Q: The target is the NTP pyrophosphohydrolase MazG putative catalytic core domain-containing protein from Dolichocephalovirinae.

Target sequence: MGGLQQRLWLWFHAAFGGRWSTPQDRALRVLEEAVELAQAVGIIRGVALHMVDHVYDRPPGEPLQELAGVFNTVLLTAQSMGVDAEQAGEHELQQAWGRIDEIRAKQADKVML

Starting binder: SLERLYNAVFNPPDSFMNNIDFSDKENIELMAEFLLYLEKKFKEKGEKYTKEEVIADMRKAFDKLKDRLKASPGLEKAFDEWLESLKKIQ

The two are predicted to dock like this:
């Protein structure tokens, strides 16, 4: 386990108390962030939608292999942007700690199933 | 500065974190409680929160929970080293 991964997991538990923690919950969030990144760097909707169709036209790959691919391509994207991905993640985690009271308050207001 | 101190507290070093098994739910809960306590202290005291007070509050909070953490034998030494690193922040 890398150090940032452990600290993110600790923050996540502090914020959400173990809710939303399944692999599917986390992977769905990865998808959302990936689409937001694509949008931010200028990939248009039609290209993003075509990519979804392209992926789902084939059977699913192995989860661990696909996870590794997501991680590695994030690092390559950071390199292309001229930024340090780990440093960006560290900065975001510090910001997330500063907002944790707001995040926890929003969870208290949600309807629980 | 207060920001540098805050960041050092909320970025525990790997030498400390590697002593704790984060697949254990009680360990996660205890460490979350520790950091949530400190976050509240930073917000309550703001710019008046001194380095010495931060270190004292960290020690107090850690002493309350350390015996319940399922951790490797190096935990307390790593915690002491973390506190020593905070003393060096300008």
């Amino acid at each position: 386990m890398g150090g940032l991964q452990q600290r993110l997991w600790l923050w996540f538990h502090a914020a959400f108390g173990g809710r939303w923690s399944t692999p599917q919950d986390r992977a769905l969030r990865v998808l959302e962030e990936a689409v937001e990144l694509a949008q931010a760097v200028g990939i248009i909707r039609g290209v993003a939608l075509h990519m979804v169709d392209h992926v789902y036209d084939r059977p699913p790959g192995e989860p661990l292999q696909e996870l590794a691919g997501v991680f590695n391509t994030v690092l390559l994207t950071a390199q292309s942007m001229g930024v340090d991905a780990e440093q960006a993640g560290e900065h975001e985690l510090q910001q997330a700690w500063g907002r944790i009271d707001e995040i926890r308050a929003k969870q208290a207001d949600k309807v629980m199933l | 500065s207060l920001e540098r101190l805050y960041n050092a507290v909320f970025n525990p070093p790997d030498s400390f974190m590697n002593n704790i098994d984060f697949s254990d739910k009680e360990n996660i809960e205890l460490m979350a409680e520790f950091l949530l306590y400190l976050e509240k202290k930073f917000k309550e005291k703001g710019e008046k929160y001194t380095k010495e007070e931060v270190i004292a509050d960290m020690r107090k909070a850690f002493d309350k929970l350390k015996d319940r953490l399922k951790a490797s034998p190096g935990l307390e030494k790593a915690f002491d080293e973390w506190l020593e690193s905070l003393k060096k922040i300008q």

A: All structures and binding outcomes here are computed, not measured.

Q: The first round makes the binder replacements N7Y, D14T and L36T. N7 rests on target Q94, D14 grazes target G3, and L36 packs against target A14, I100 and R104. Is the target predicted to be held more firmly?

A: No, far less firmly, and no reliable pose emerges. Threonine may be too short for position 36, but the replacements can't be judged separately.

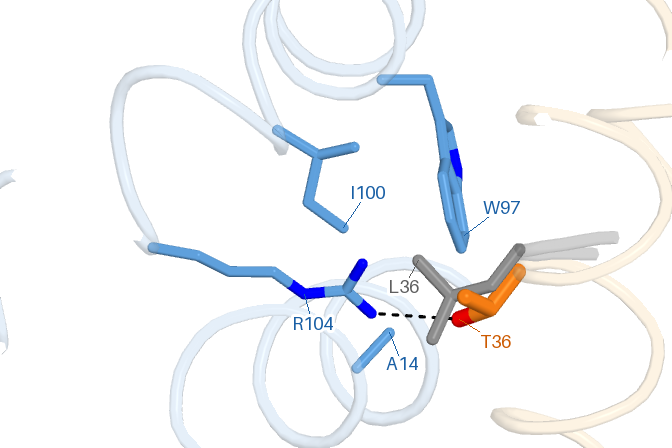
L36T near target A14, W97, I100 and R104, with the old side chain gray, the new one orange and target residues blue. Only one of the repeated predictions is pictured each time, with dashes for its possible hydrogen bonds; the text counts only contacts that most of the models share.

Q: Next come P12Y, L35E and K43H. P12 touches target R7, L35 lies against target L10 and W97, and K43 bonds to target D101 and the G98 backbone. True or false: predicted binding weakens.

A: True, sharply, leaving no trustworthy pose. Burying glutamate against hydrophobic residues is one plausible cost, and removing lysine's charge another.

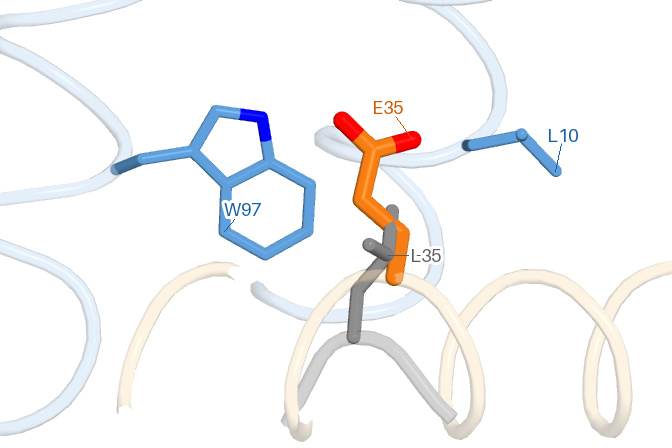
L35E beside target L10 and W97.

Q: Categorise the predicted effect of L36Y alone, at the leucine touching target A14, I100 and R104: enhancing, reducing or neutral?

A: Neutral, so the starting design remains the running best. Tyrosine keeps the packing on target I100 and R104 and hydrogen-bonds to D101 and R104, but leaves A14. These changes may cancel.

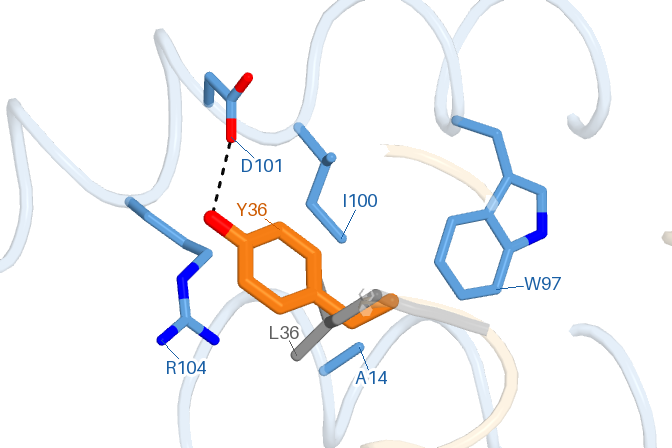
L36Y with target A14, W97, I100, D101 and R104.

Q: Binder loop residue N11 hydrogen-bonds to target R7. Is N11F bad news for predicted binding?

A: Yes, it suffers. The ring packs against target R7, E90 and L93, and binder D14 gains a salt bridge to R7. Still, this largely polar spot seems to prefer a hydrogen-bonding side chain.

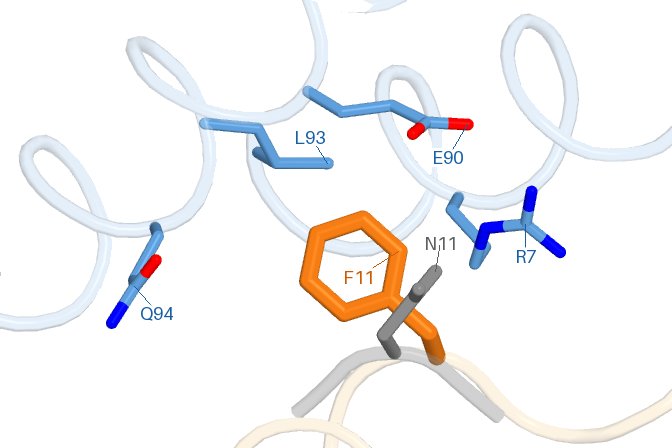
N11F among target R7, E90, L93 and Q94.

Q: N7, in the binder's first helix, leans on target Q94. Tell me whether N7S gains or loses predicted affinity.

A: Neither. Serine hydrogen-bonds to target Q94, perhaps just trading one modest contact for another.

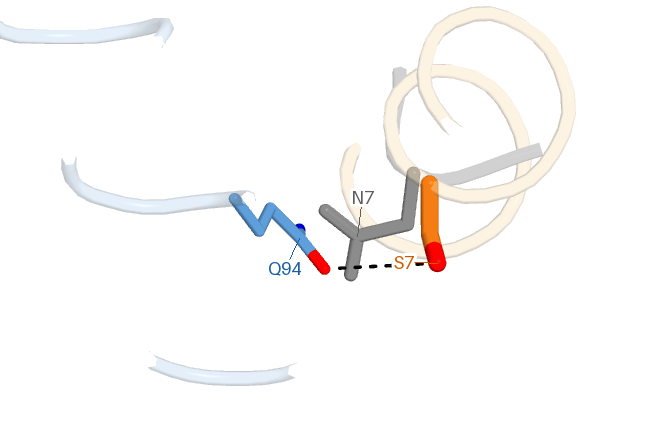
N7S next to target Q94.

Q: I28H, A32K and L36R alter the binder's third helix, where I28 meets target H13, A32 meets target A14, and L36 meets target A14, I100 and R104. Does the modelled grip tighten?

A: No, it loosens greatly, with no dependable pose. Long, positive side chains may crowd this surface and repel target R104.

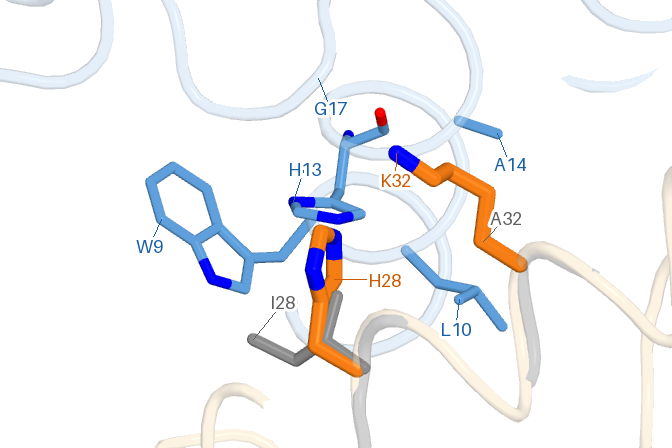
I28H and A32K laid onto the earlier design's pose, with target W9, L10, H13, A14 and G17.

Q: Now N11A, A32D and E39D, at residues contacting target R7, A14 and I100, respectively. True or false: expected binding weakens.

A: True. Binder D32 hydrogen-bonds to target H13 and the A14 backbone, but alanine at 11 makes only glancing contact, and binder D39 sits near the similarly negative target D101. Repulsion and the lost bond at 11 could both contribute.

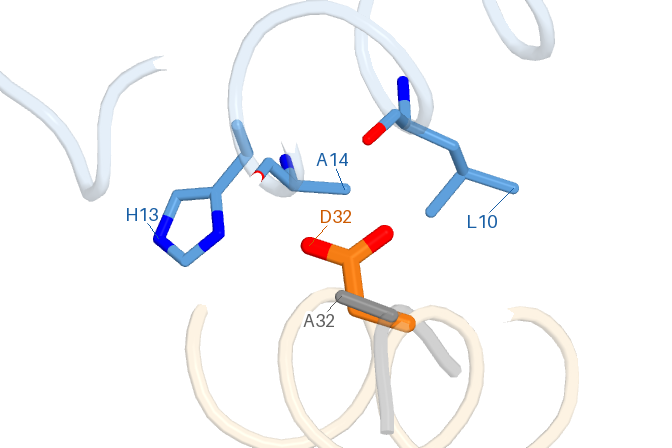
A32D with target L10, H13 and A14.

Q: How would you categorise P12N, I28L and L35W, where the old residues pack on target R7, on H13, and on L10 and W97, respectively?

A: Affinity-reducing, by prediction. Binder L28 reaches target W9, L10 and H13, and W35 keeps leucine's partners, but N12 has no lasting contact. Losing proline's packing and stiffness may matter, as may tryptophan's bulk.

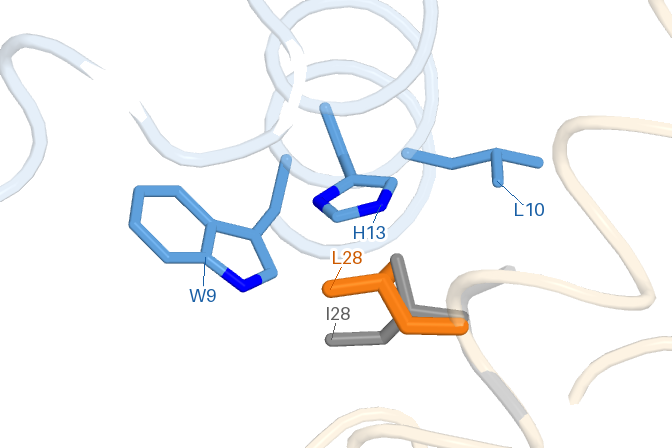
I28L against target W9, L10 and H13.

Q: Binder F10 packs on target W97, F22 on target Q6 and L10, and L35 on target L10 and W97. Are F10N, F22W and L35V bad news?

A: Yes, predicted binding collapses and the pose becomes uncertain. Reshaping these hydrophobic contacts together probably spoils the fit around target L10 and W97.

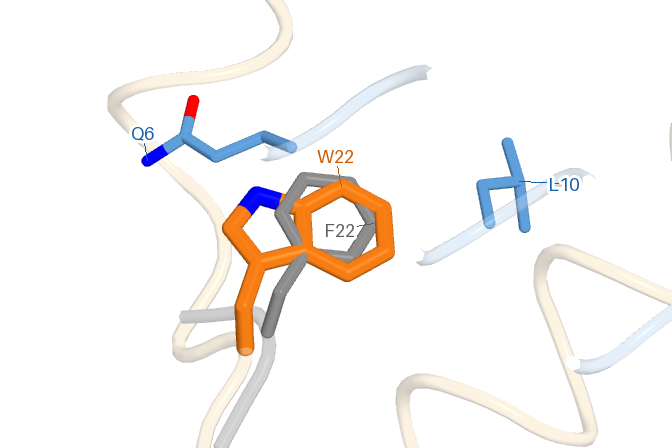
F22W near target Q6 and L10.

Q: Take F10P, N18Y and E29A. F10 lies on target W97, N18 brushes target Q6, and E29 has no stable partner. Is affinity expected to rise or fall?

A: Neither. Proline still packs on target W97, while binder Y18 and A29 make no steady contact. Position 10 apparently doesn't need an aromatic ring.

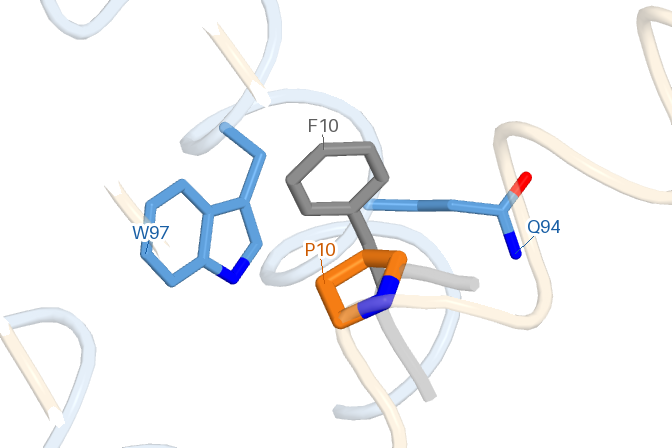
F10P with target Q94 and W97.

Q: N11S shortens the residue that hydrogen-bonds to target R7. Is the target predicted to be bound more firmly?

A: Yes, and this becomes the running best. Serine hydrogen-bonds to target Q94, and binder D14 forms a salt bridge with target R7. That bridge also appears with N11F, so serine's small size and polarity probably matter too.

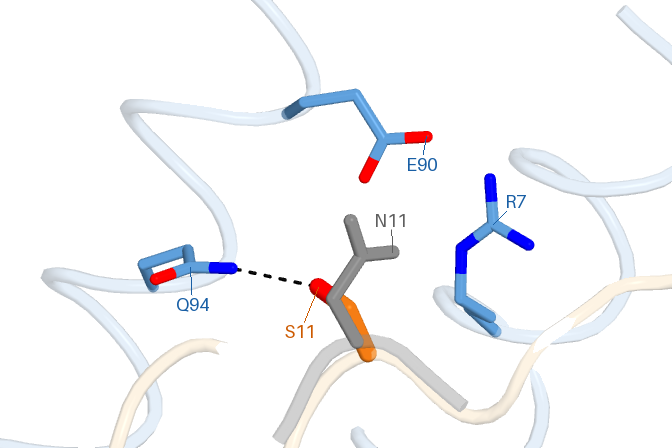
N11S among target R7, E90 and Q94.

Q: M17, in the binder's second helix, now nestles against target Q6 and L10. True or false: M17Y weakens predicted binding.

A: True, severely. Tyrosine packs on target R7 and L10, and binder D14 loses its bridge to R7. The rigid ring may disturb an arrangement that flexible methionine allows.

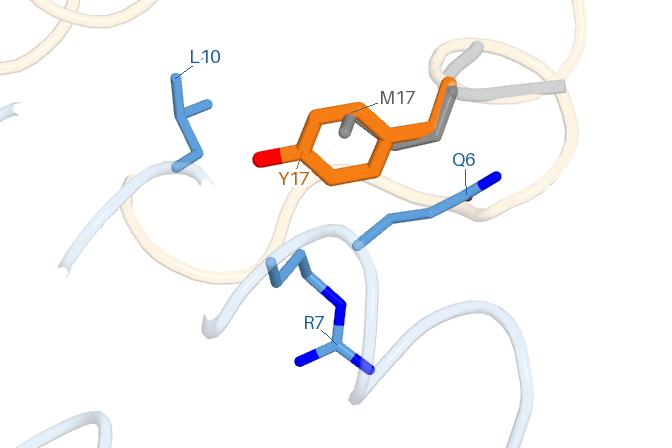
M17Y with target Q6, R7 and L10.

Q: Categorise F10M, L36M and K43E. F10 touches target W97, L36 touches target A14 and R104, and K43 pairs with target D101.

A: The prediction is affinity-reducing. Binder M10 keeps target W97 and M36 packs on target I100 and R104, but E43 puts a negative charge beside target D101. That repulsion is the likeliest cause, though it isn't isolated.

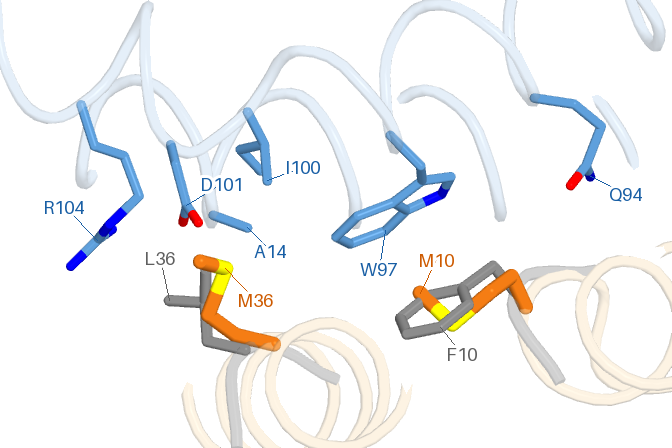
L36M and F10M with target A14, Q94, W97, I100, D101 and R104.

Q: Is L36A, trimming the leucine against target A14 and R104, bad news?

A: Yes, modelled binding drops steeply. Alanine only skims target W97 and R104, suggesting that position 36 needs enough bulk to fill the gap.

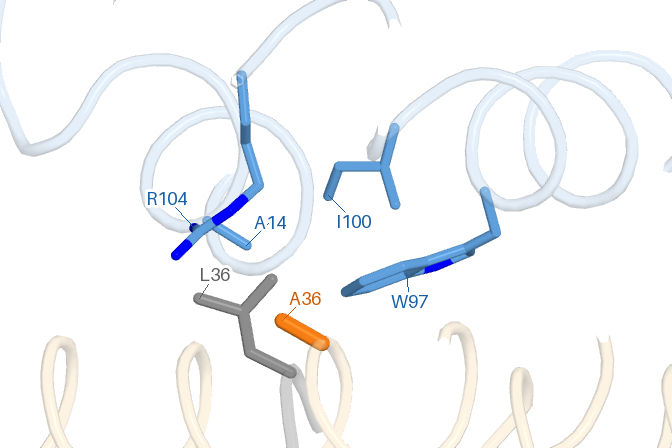
L36A near target A14, W97, I100 and R104.

Q: Consider F10M, K25E and L36Y. F10 rests on target W97, K25 has no regular partner, and L36 meets target A14 and R104. Is predicted affinity gained or lost?

A: Gained, and all three join N11S in the running best. Binder M10 stays on target W97, E25 grazes target H13, and Y36 packs on target I100 and R104 while hydrogen-bonding to D101 and R104. Those bonds may help, but L36Y alone was neutral earlier, so no single replacement gets the credit.

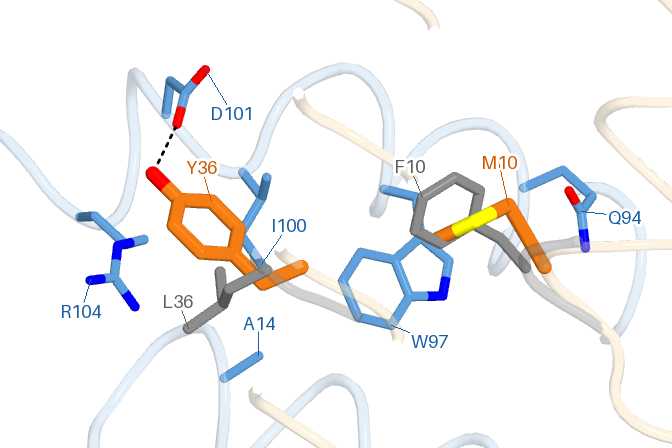
L36Y and F10M with target A14, Q94, W97, I100, D101 and R104.

Q: With N7K, D14E and K41R, N7 starts against target Q94, D14 bridges to target R7, and K41 has no steady contact. Is the predicted hold firmer?

A: No, about as firm, so they aren't kept. Binder K7 hardly reaches target Q94, S11 loses its bond there, and R41 stays unengaged. Binder E14 gives up target R7 for a hydrogen bond to the target's G3 backbone, which may compensate.

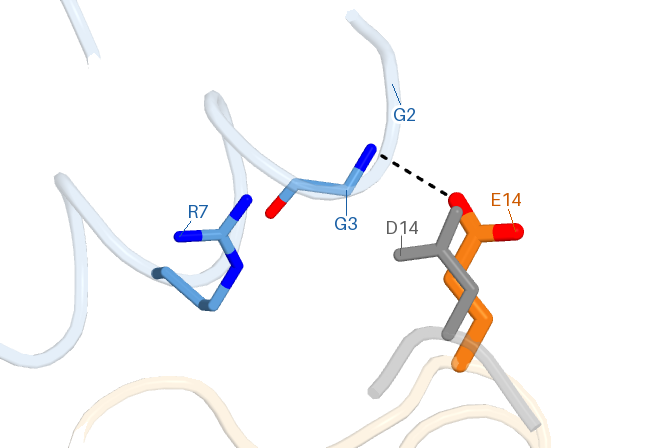
D14E with target G2, G3 and R7.

Q: Binder E39 now packs on target W97. True or false: E39H weakens predicted binding.

A: False, it strengthens, giving a new running best. Histidine packs on target I100 and D101 and hydrogen-bonds to D101, while binder S11 switches from target Q94 to R7. Replacing an acid with a hydrogen-bond donor near target D101 likely helps, consistent with the setback in the round containing E39D.

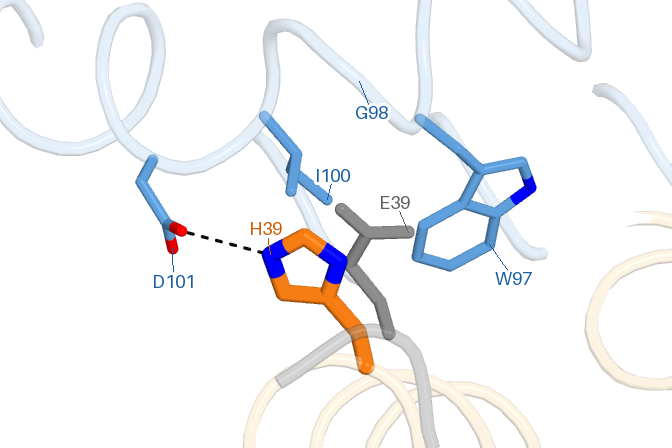
E39H with target W97, G98, I100 and D101.

Q: Which design comes out best overall?

A: The one carrying F10M, N11S, K25E, L36Y and E39H. It is predicted to bind far better than the start, with a confidently modelled interface.

Final binder: SLERLYNAVMSPPDSFMNNIDFSDEENIELMAEFLYYLHKKFKEKGEKYTKEEVIADMRKAFDKLKDRLKASPGLEKAFDEWLESLKKIQ

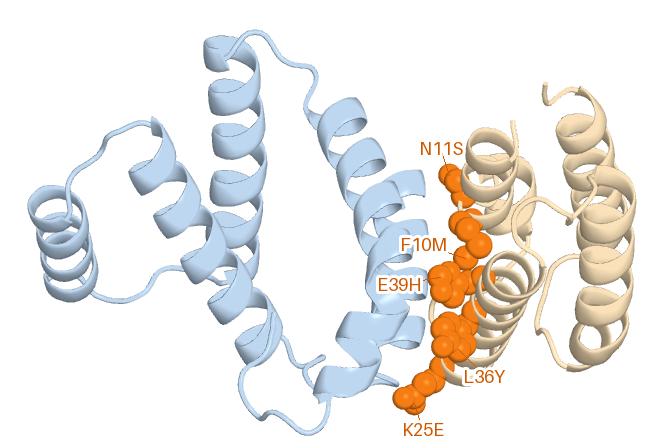
The final complex, with the target pale blue, the binder pale orange and side chains that differ from the start as orange spheres.

Q: What does this target want from a binder?

A: The predictions favor hydrophobic cover for target L10 and W97, supplied by binder Y6, M10, M17, F22, I28, M31 and L35, with small A32 against target H13 and A14. Near target R7, they favor a small polar residue at binder position 11, alongside P12 and an acid at 14. Around target I100, D101 and R104, they favor bulk at binder position 36 and partners for D101: Y36, H39, K40 and K43.

They argue against aromatic rings at binder positions 11 and 17 and against shrinking 36. Less certainly, since these replacements come only in groups, they also discourage acids facing target D101, losing binder P12, and changing the size or charge of binder L35.